# Substitutions in a minibinder against ArpT

The target is ArpT, from Enterococcus.

Target sequence: MRSRSIKAPFEDFGEYESANVQEKGSVKVGESYICTPGRPFSGQIRAQVSRIYKNSARVRILSCIEEKDDEIQRTLNDVTVISLKKIHEVC

Starting minibinder: MSKKEKEKLMEKGEDALDKWEIEAKKEIKKNPNMSNEELFGVFLAFAIKQGLGDLVVMLQEAKAAAEEGEEKNGPYYRLLMKILNAMIIMLKKQ

Modelled complex:
Amino acid sequence: MRSRSIKAPFEDFGEYESANVQEKGSVKVGESYICTPGRPFSGQIRAQVSRIYKNSARVRILSCIEEKDDEIQRTLNDVTVISLKKIHEVC
Amino acid sequence: MSKKEKEKLMEKGEDALDKWEIEAKKEIKKNPNMSNEELFGVFLAFAIKQGLGDLVVMLQEAKAAAEEGEEKNGPYYRLLMKILNAMIIMLKKQ
């Protein structure tokens, strides 16, 4: 990938600038949490943190508490970004 | 994703932005004190209804990278800024 240091294509998207962050506050890469992602989700989700940013985390959605959110999860291919303040207890 | 697929996704995103205004005005009327984060969520919900999940994730990632102080010239960042500017204009009109 030859993108500049950047918000460019995903593969070079800032990952190596912050790739070594494994823990911030109570949030750890690889751990699963109850999260409140907010709109468009109606309820909370169970998600595994895959990357930590300054104010947010990329997570893999494991399941949604509300059944109607399952379609959102599928449309997002099980990936979303959630504010660190909205990542709650380990599950 | 190929370059052609990314260009098509960006075109769909800009088309979605043009159509989203009606939904955003409705949400602003329901909650005039809506934050920028919440209004951005309205766009994401609209984009999800249009089947644009890849765009939603790319916009979320662009936002996270921008908060880390990274380069702000990518196409997804530019679309993100167009969305945010449109939201500011709509909130001022309320």

All structures and binding outcomes here are computational estimates, and none has been measured.

## Candidate 1: A65E

The substitution A65E, in helix 3, makes the design more likely to bind, by the model. Binder Ala65 lies against target Phe13, whereas Glu65 meets target Tyr53, whose ring may suit a longer side chain. The binder shifts, and its Ala45 loses contact with target Pro40. This candidate becomes the incumbent, the design on which further substitutions are made.

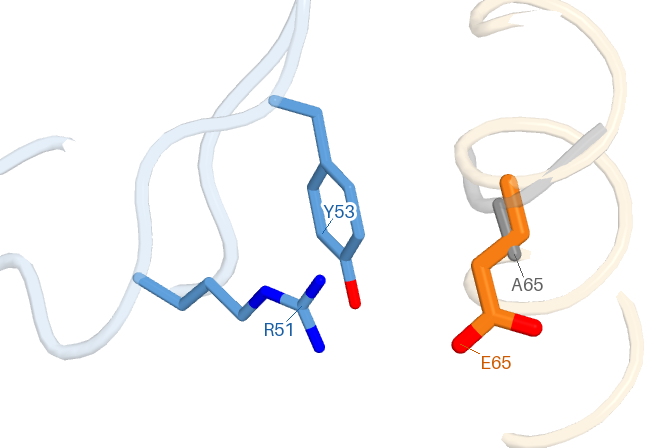
A65E near target Arg51 and Tyr53, with the old binder overlaid on the new pose (old side chain gray, new orange, target residues blue). In every panel, a dashed line is a polar contact in that particular model; the description keeps to bonds found in a majority of the models.

## Candidate 2: G41E, V42Q, V57L and Q60F

With G41E, V42Q, V57L and Q60F, predicted binding becomes far less likely, and no reliable placement emerges. In the incumbent, Gln60 hydrogen-bonds to target Thr80 and the backbone of target Val81. Phenylalanine cannot supply these bonds, a plausible cause, although the other substitutions may contribute. None is kept.

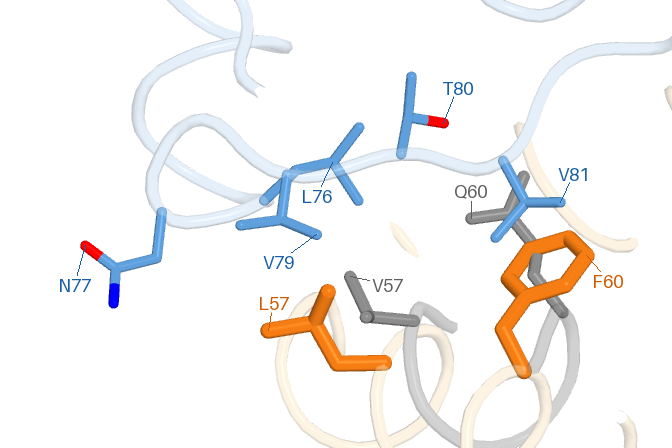
V57L and Q60F overlaid on the earlier pose, near target Leu76, Asn77, Val79, Thr80 and Val81.

## Candidate 3: A16L and E65L

The model finds the A16L and E65L candidate more likely to bind, and both substitutions carry forward. Binder Leu65 retains target Tyr53 and adds target Tyr16, aromatic partners suited to a nonpolar side chain. In the shifted pose, binder Glu61 also hydrogen-bonds to Tyr53. Binder Leu16, in helix 1, makes no lasting target contact, but its contribution cannot be separated.

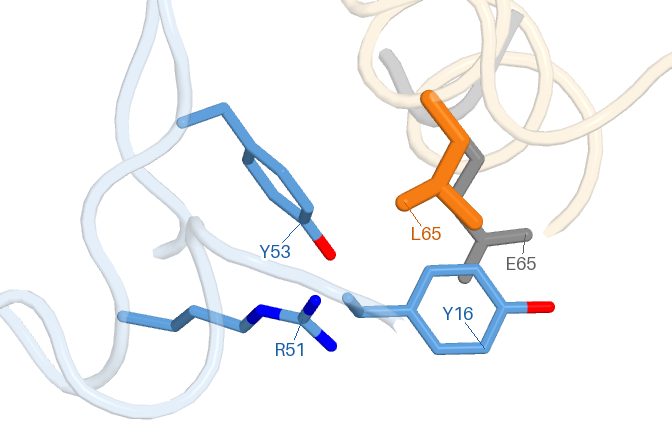
E65L beside target Tyr16, Arg51 and Tyr53.

## Candidate 4: E68I and E70Y

Together, E68I and E70Y make binding far less likely in the model and are discarded. Binder Glu68 hydrogen-bonds to target Ser18 and the Lys54 backbone while resting against target Tyr53 and Lys54. Isoleucine keeps only the packing against Lys54. New contacts from binder loop residue Tyr70 to target Glu15 and Tyr16 apparently do not compensate.

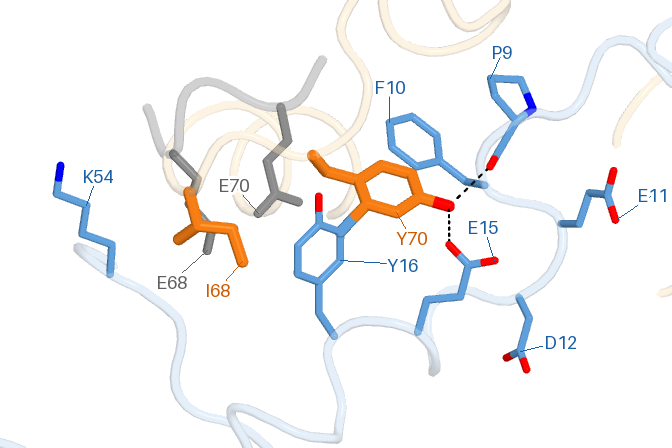
E68I and E70Y among target residues including Glu15, Tyr16 and Lys54.

## Candidate 5: G53Q, Q60H, E67Q and E68Y

The candidate carrying G53Q, Q60H, E67Q and E68Y is far less likely to bind, by the model, which cannot dock it confidently. Binder Gly53 and Glu67 only graze the target, so replacing the hydrogen-bonding Gln60 and Glu68 of helix 3 seems the likelier cause. The incumbent stays.

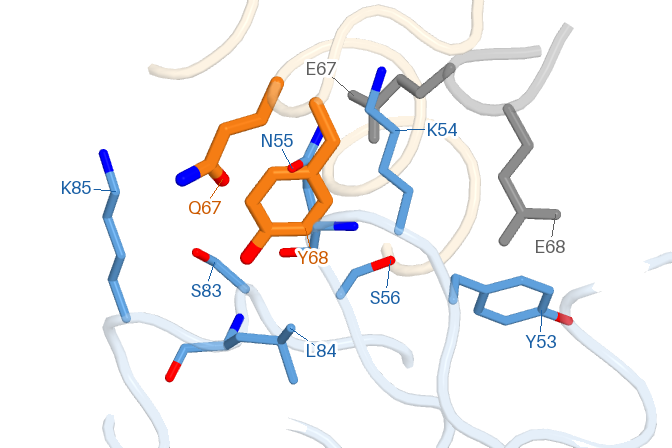
E67Q and E68Y overlaid on the earlier pose, near target residues including Tyr53, Lys54 and Asn55.

## Candidate 6: I48K

I48K alone makes predicted binding far less likely and is rejected. Binder Ile48, in helix 2, sits against target Pro40, Thr75 and Leu76; with lysine, no dependable pose is found. Burying a charge against this largely nonpolar patch is probably costly.

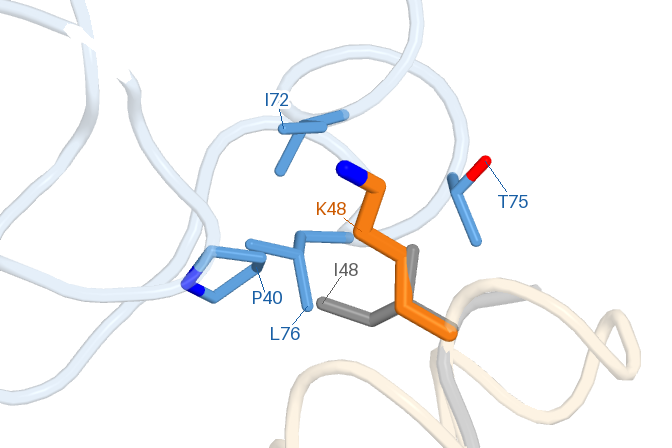
I48K overlaid on the earlier pose, near target Pro40, Ile72, Thr75 and Leu76.

## Candidate 7: V42F, V57E and Q60E

Combining V42F, V57E and Q60E leaves the design far less likely to bind, by the model, and its placement uncertain. Binder Val42 originally contacts target Arg39, and binder Val57 target Val79. Glu57 would bring charge to a nonpolar contact, while Glu60 lacks glutamine's hydrogen-bond donor. Either could matter, and the set is dropped.

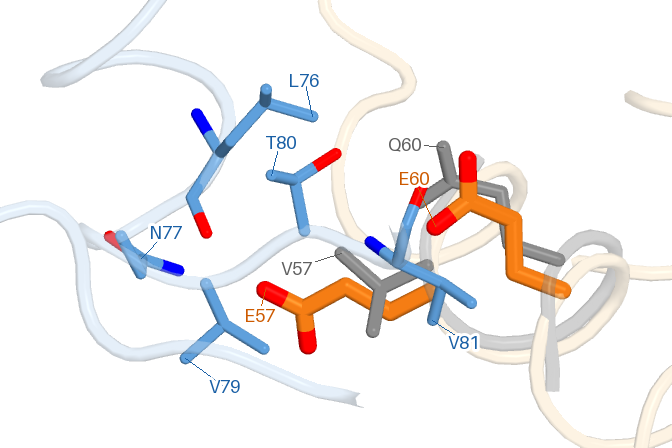
V57E and Q60E overlaid on the earlier pose, near target Leu76, Asn77, Val79, Thr80 and Val81.

## Candidate 8: E67K and E71L

After E67K and E71L, the model rates binding far less likely, so neither is retained. Binder position 67 loses its glancing contact with target Lys54 and Asn55, while loop position 71 has no stable partner before or after. The pose shifts, parting binder Val42 from target Arg39. These small changes do not readily explain so large a decline.

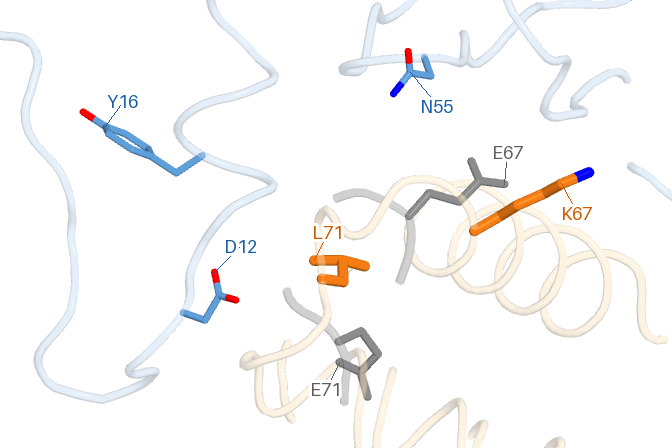
E67K and E71L with target Asp12, Tyr16 and Asn55.

## Candidate 9: N36L, G41K and I48V

The helix 2 substitutions N36L, G41K and I48V yield a new incumbent, more likely to bind according to the model. Binder Val48 keeps target Pro40 and Thr75 and exchanges Leu76 for Ile72, preserving a nonpolar fit. Binder Lys41 brushes target Pro37 and Arg39, and binder Leu36 has no regular partner. The shifted pose adds a salt bridge between binder Lys6 and target Asp12. No single substitution can be credited.

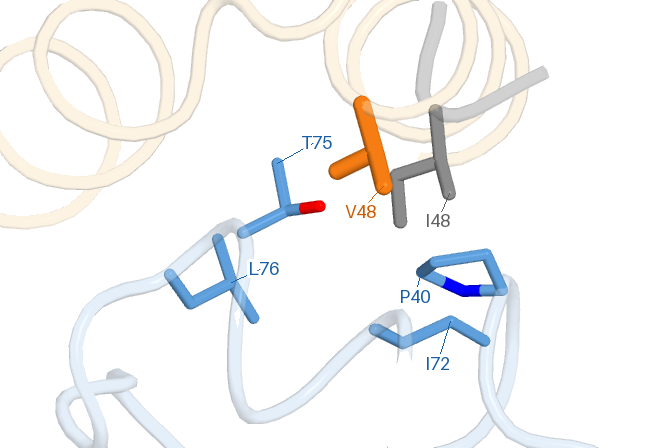
I48V beside target Pro40, Ile72, Thr75 and Leu76.

## Candidate 10: L44K, L65S and E68D

With L44K, L65S and E68D, the design is predicted less likely to bind and is set aside. Binder Asp68 preserves the glutamate's contacts, and binder Lys44 skims target Arg39. Binder Ser65, however, hardly reaches target Tyr53 and gives up Phe13 and Tyr16. As the pose shifts, salt bridges to target Asp12 and Arg39 disappear, although one forms to Arg51. The losses may together outweigh the gains.

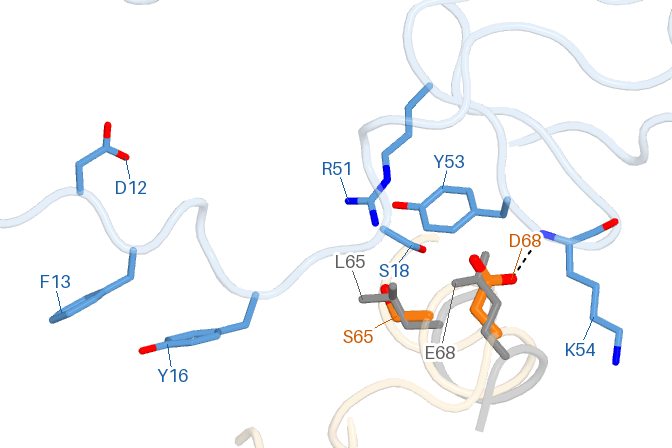
L65S and E68D among target residues including Phe13, Tyr16, Ser18, Tyr53 and Lys54.

## Candidate 11: V42Q, V48M and E67Q

Binding is far less likely, by the model, with V42Q, V48M and E67Q, and the incumbent stands. No credible complex is available to show why. Methionine may fit target Pro40, Ile72 and Thr75 less well than the binder's branched Val48, or the contact of binder Val42 with target Arg39 may be missed.

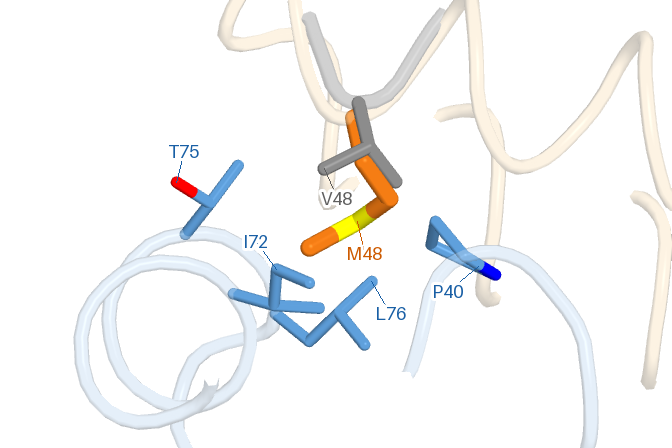
V48M overlaid on the earlier pose, near target Pro40, Ile72, Thr75 and Leu76.

## Candidate 12: E5I, E61P and E70D

E5I, E61P and E70D make predicted binding far less likely, leave the pose unresolved and are discarded. Binder Glu61 touches target Phe13, hydrogen-bonds to Tyr53 and forms a salt bridge with Arg58. Proline removes the charge and may distort helix 3, making it a stronger suspect than the changes at binder Glu5, which lacks a steady partner, or Glu70, which contacts target Tyr16.

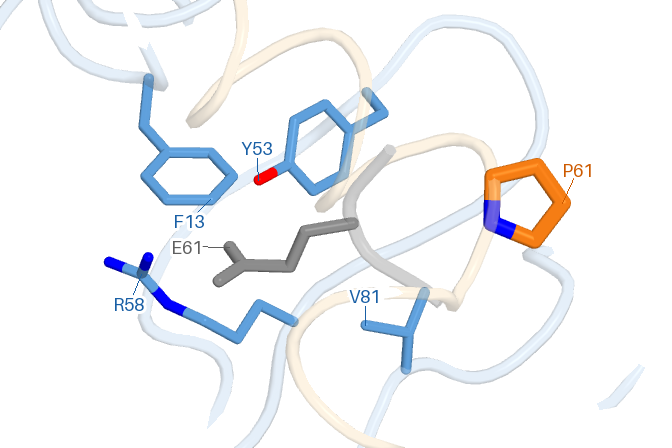
E61P overlaid on the earlier pose, near target Phe13, Tyr53, Arg58 and Val81.

## Candidate 13: A64M, E67N and Y76F

The model judges the A64M, E67N and Y76F candidate far less likely to bind and cannot position it reliably. In the incumbent, which is retained, Ala64 lies against target Tyr53 and Tyr76 against target Phe13. Methionine may crowd the first contact, though its effect is not isolated.

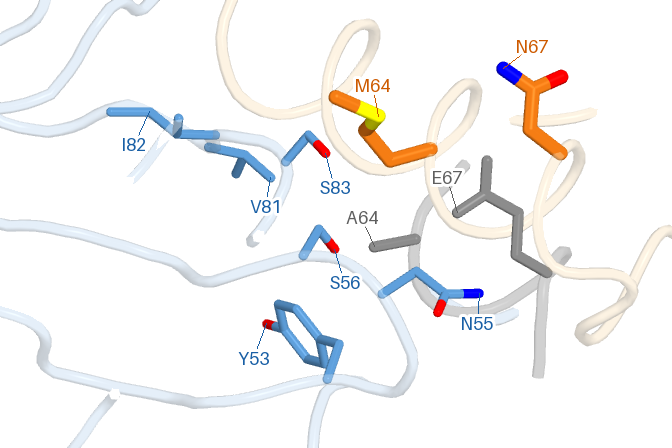
A64M and E67N near target residues including Tyr53, Asn55 and Val81.

## Candidate 14: M34I

M34I leaves the design about as likely to bind, by the model, and is not adopted. Neither side chain at this binder loop position engages the target consistently. A salt bridge appears between binder Glu38 and target Arg39, without evident benefit.

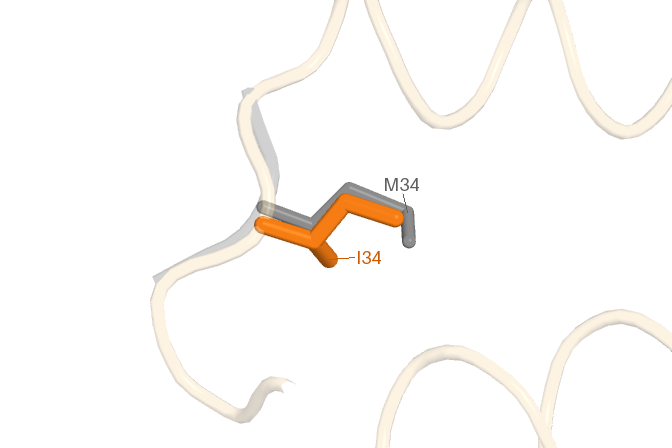
M34I, with no target residue close enough to be drawn.

## Candidate 15: V42W, V48S and G51T

Under V42W, V48S and G51T, predicted binding is far less likely, and the incumbent remains. The binder adopts a different pose, in which its Trp42 loses target Arg39 and its Ser48 loses target Pro40, Ile72 and Thr75. Binder Thr51, like the glycine before it, only grazes Thr75. Serine is probably too small and polar for this patch, and tryptophan's bulk may also interfere.

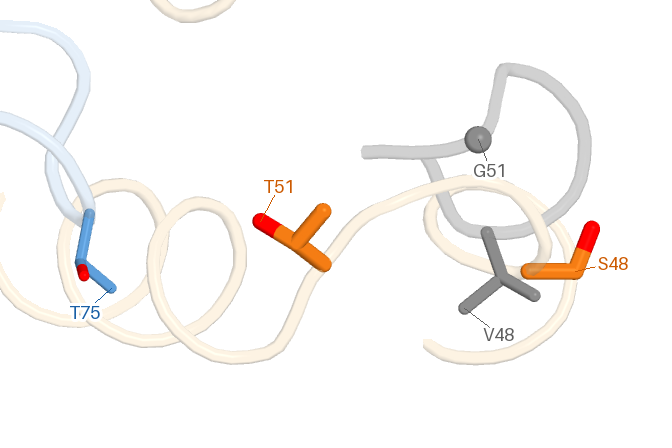
V48S and G51T near target Thr75, with the old binder overlaid on the new pose.

## Candidate 16: L65E

L65E produces no appreciable change in the modelled likelihood of binding, so leucine stays. Binder Glu65 keeps target Tyr53 but loses Phe13 and Tyr16. The shifted binder gives up polar contacts with target Asp12, Asn77 and Tyr53, while its backbone at positions 32 to 34 gains hydrogen bonds to target Arg4. Leucine's extra aromatic contacts thus seem dispensable here, which cautions against crediting them for candidate 3.

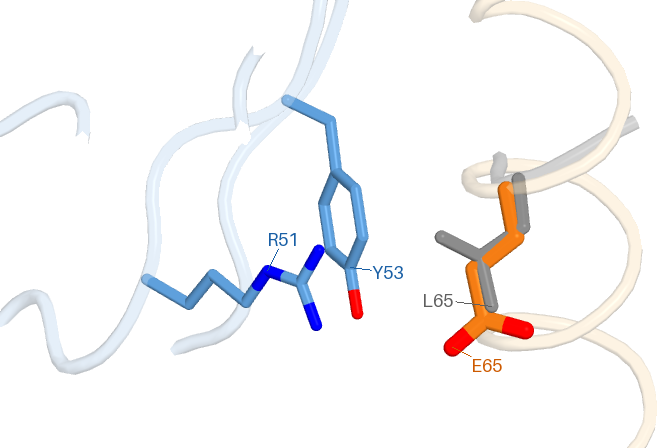
L65E near target Arg51 and Tyr53, with the old binder overlaid on the new pose.

## Candidate 17: V57W and Q60I

Pairing V57W with Q60I makes binding far less likely in the model, with no trustworthy pose, and both are dropped. Tryptophan may be too large where binder Val57 meets target Val79, and isoleucine cannot reproduce the hydrogen bonds from binder Gln60 to target Thr80 and Val81.

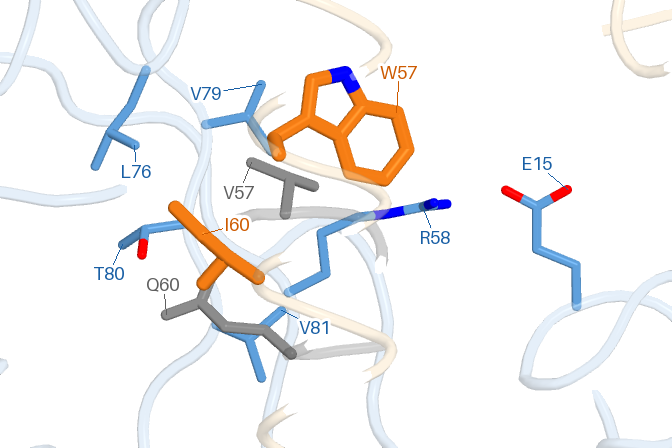
V57W and Q60I near target residues including Val79, Thr80 and Val81.

## Candidate 18: V57F and A64V

The V57F and A64V candidate is far less likely to bind, by the model, and is rejected. Binder Phe57 reaches target Phe10 and Arg58 as well as Val79, and binder Val64 retains target Tyr53. Yet binder Gln60 loses its hydrogen bond to the target Val81 backbone, suggesting that added bulk on either side disturbs its fit.

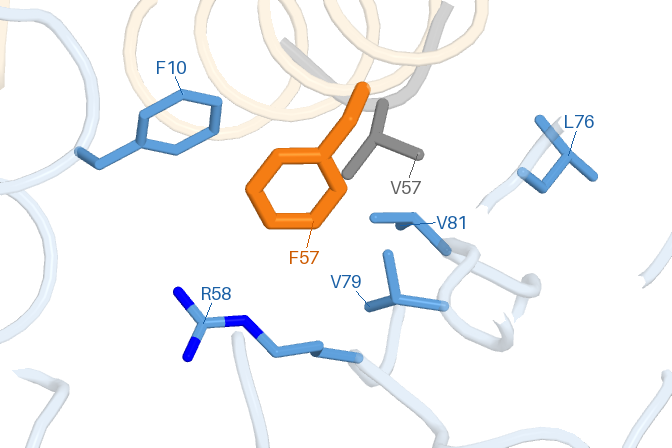
V57F beside target Phe10, Arg58, Leu76, Val79 and Val81.

## Candidate 19: D15K, W20F, E21K and L65E

With D15K, W20F, E21K and L65E, the model finds binding more likely, and all four are kept. Binder Glu65 gives up target Phe13 and Tyr16, retains Tyr53 and forms a salt bridge with Arg51. The pose shifts, bringing binder Lys63, Ala66 and Glu67 against target Phe10, while contacts with target Asp12 and Ile72 and the hydrogen bond from binder Glu61 to Tyr53 are lost. Since L65E alone is neutral, the helix 1 substitutions probably contribute indirectly, as none contacts the target steadily.

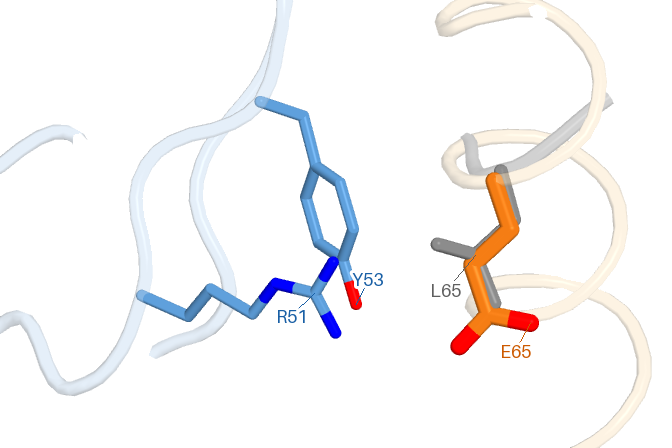
L65E beside target Arg51 and Tyr53, with the old binder overlaid on the new pose.

## The resulting design and what ArpT favors

Candidate 19 is the best design overall, with a confidently predicted interface, and is far more likely to bind than the start, by the model. It carries D15K, A16L, W20F, E21K, N36L, G41K, I48V and A65E.

Final sequence: MSKKEKEKLMEKGEKLLDKFKIEAKKEIKKNPNMSLEELFKVFLAFAVKQGLGDLVVMLQEAKAEAEEGEEKNGPYYRLLMKILNAMIIMLKKQ

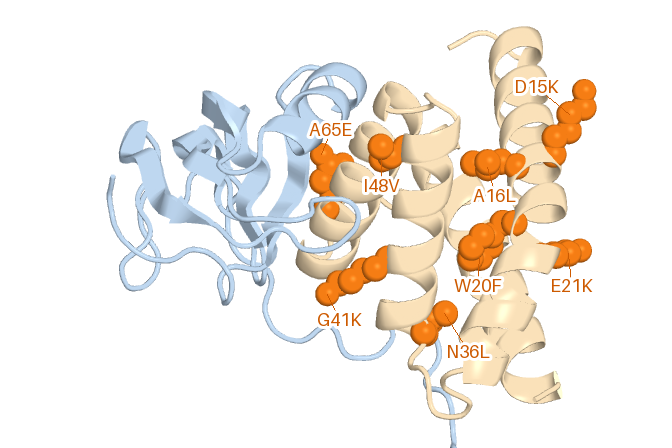
The final complex, with the target pale blue, the binder pale orange and side chains that differ from the start as orange spheres.

The predictions favor an interface built on binder helix 3, with polar side chains at specific sites: Gln60 for hydrogen bonds to target Thr80 and Val81, Glu61 opposite target Arg58, and Glu68 at the target Lys54 backbone. Beside these, they favor compact nonpolar residues, with binder Val57 against target Leu76 and Val79, and binder Ala64 against target Tyr53. These preferences are inferred from combined substitutions. Binder position 65 accepts glutamate or leucine, both long enough to lie against Tyr53.

On binder helix 2, the predictions favor valine or isoleucine at position 48, facing target Pro40 and Thr75, and retaining Val42. In the final pose, binder helix 4 also covers target Ile6, Pro9 and Phe10 with Tyr77, Leu80, Met81, Leu84, Ile88 and Leu91, a largely nonpolar face that no candidate alters. The binder changes to avoid are lysine at position 48 and, less certainly, serine or methionine there, added bulk at 57 or 64, proline at 61, and loss of the hydrogen-bonding groups at 60 and 68.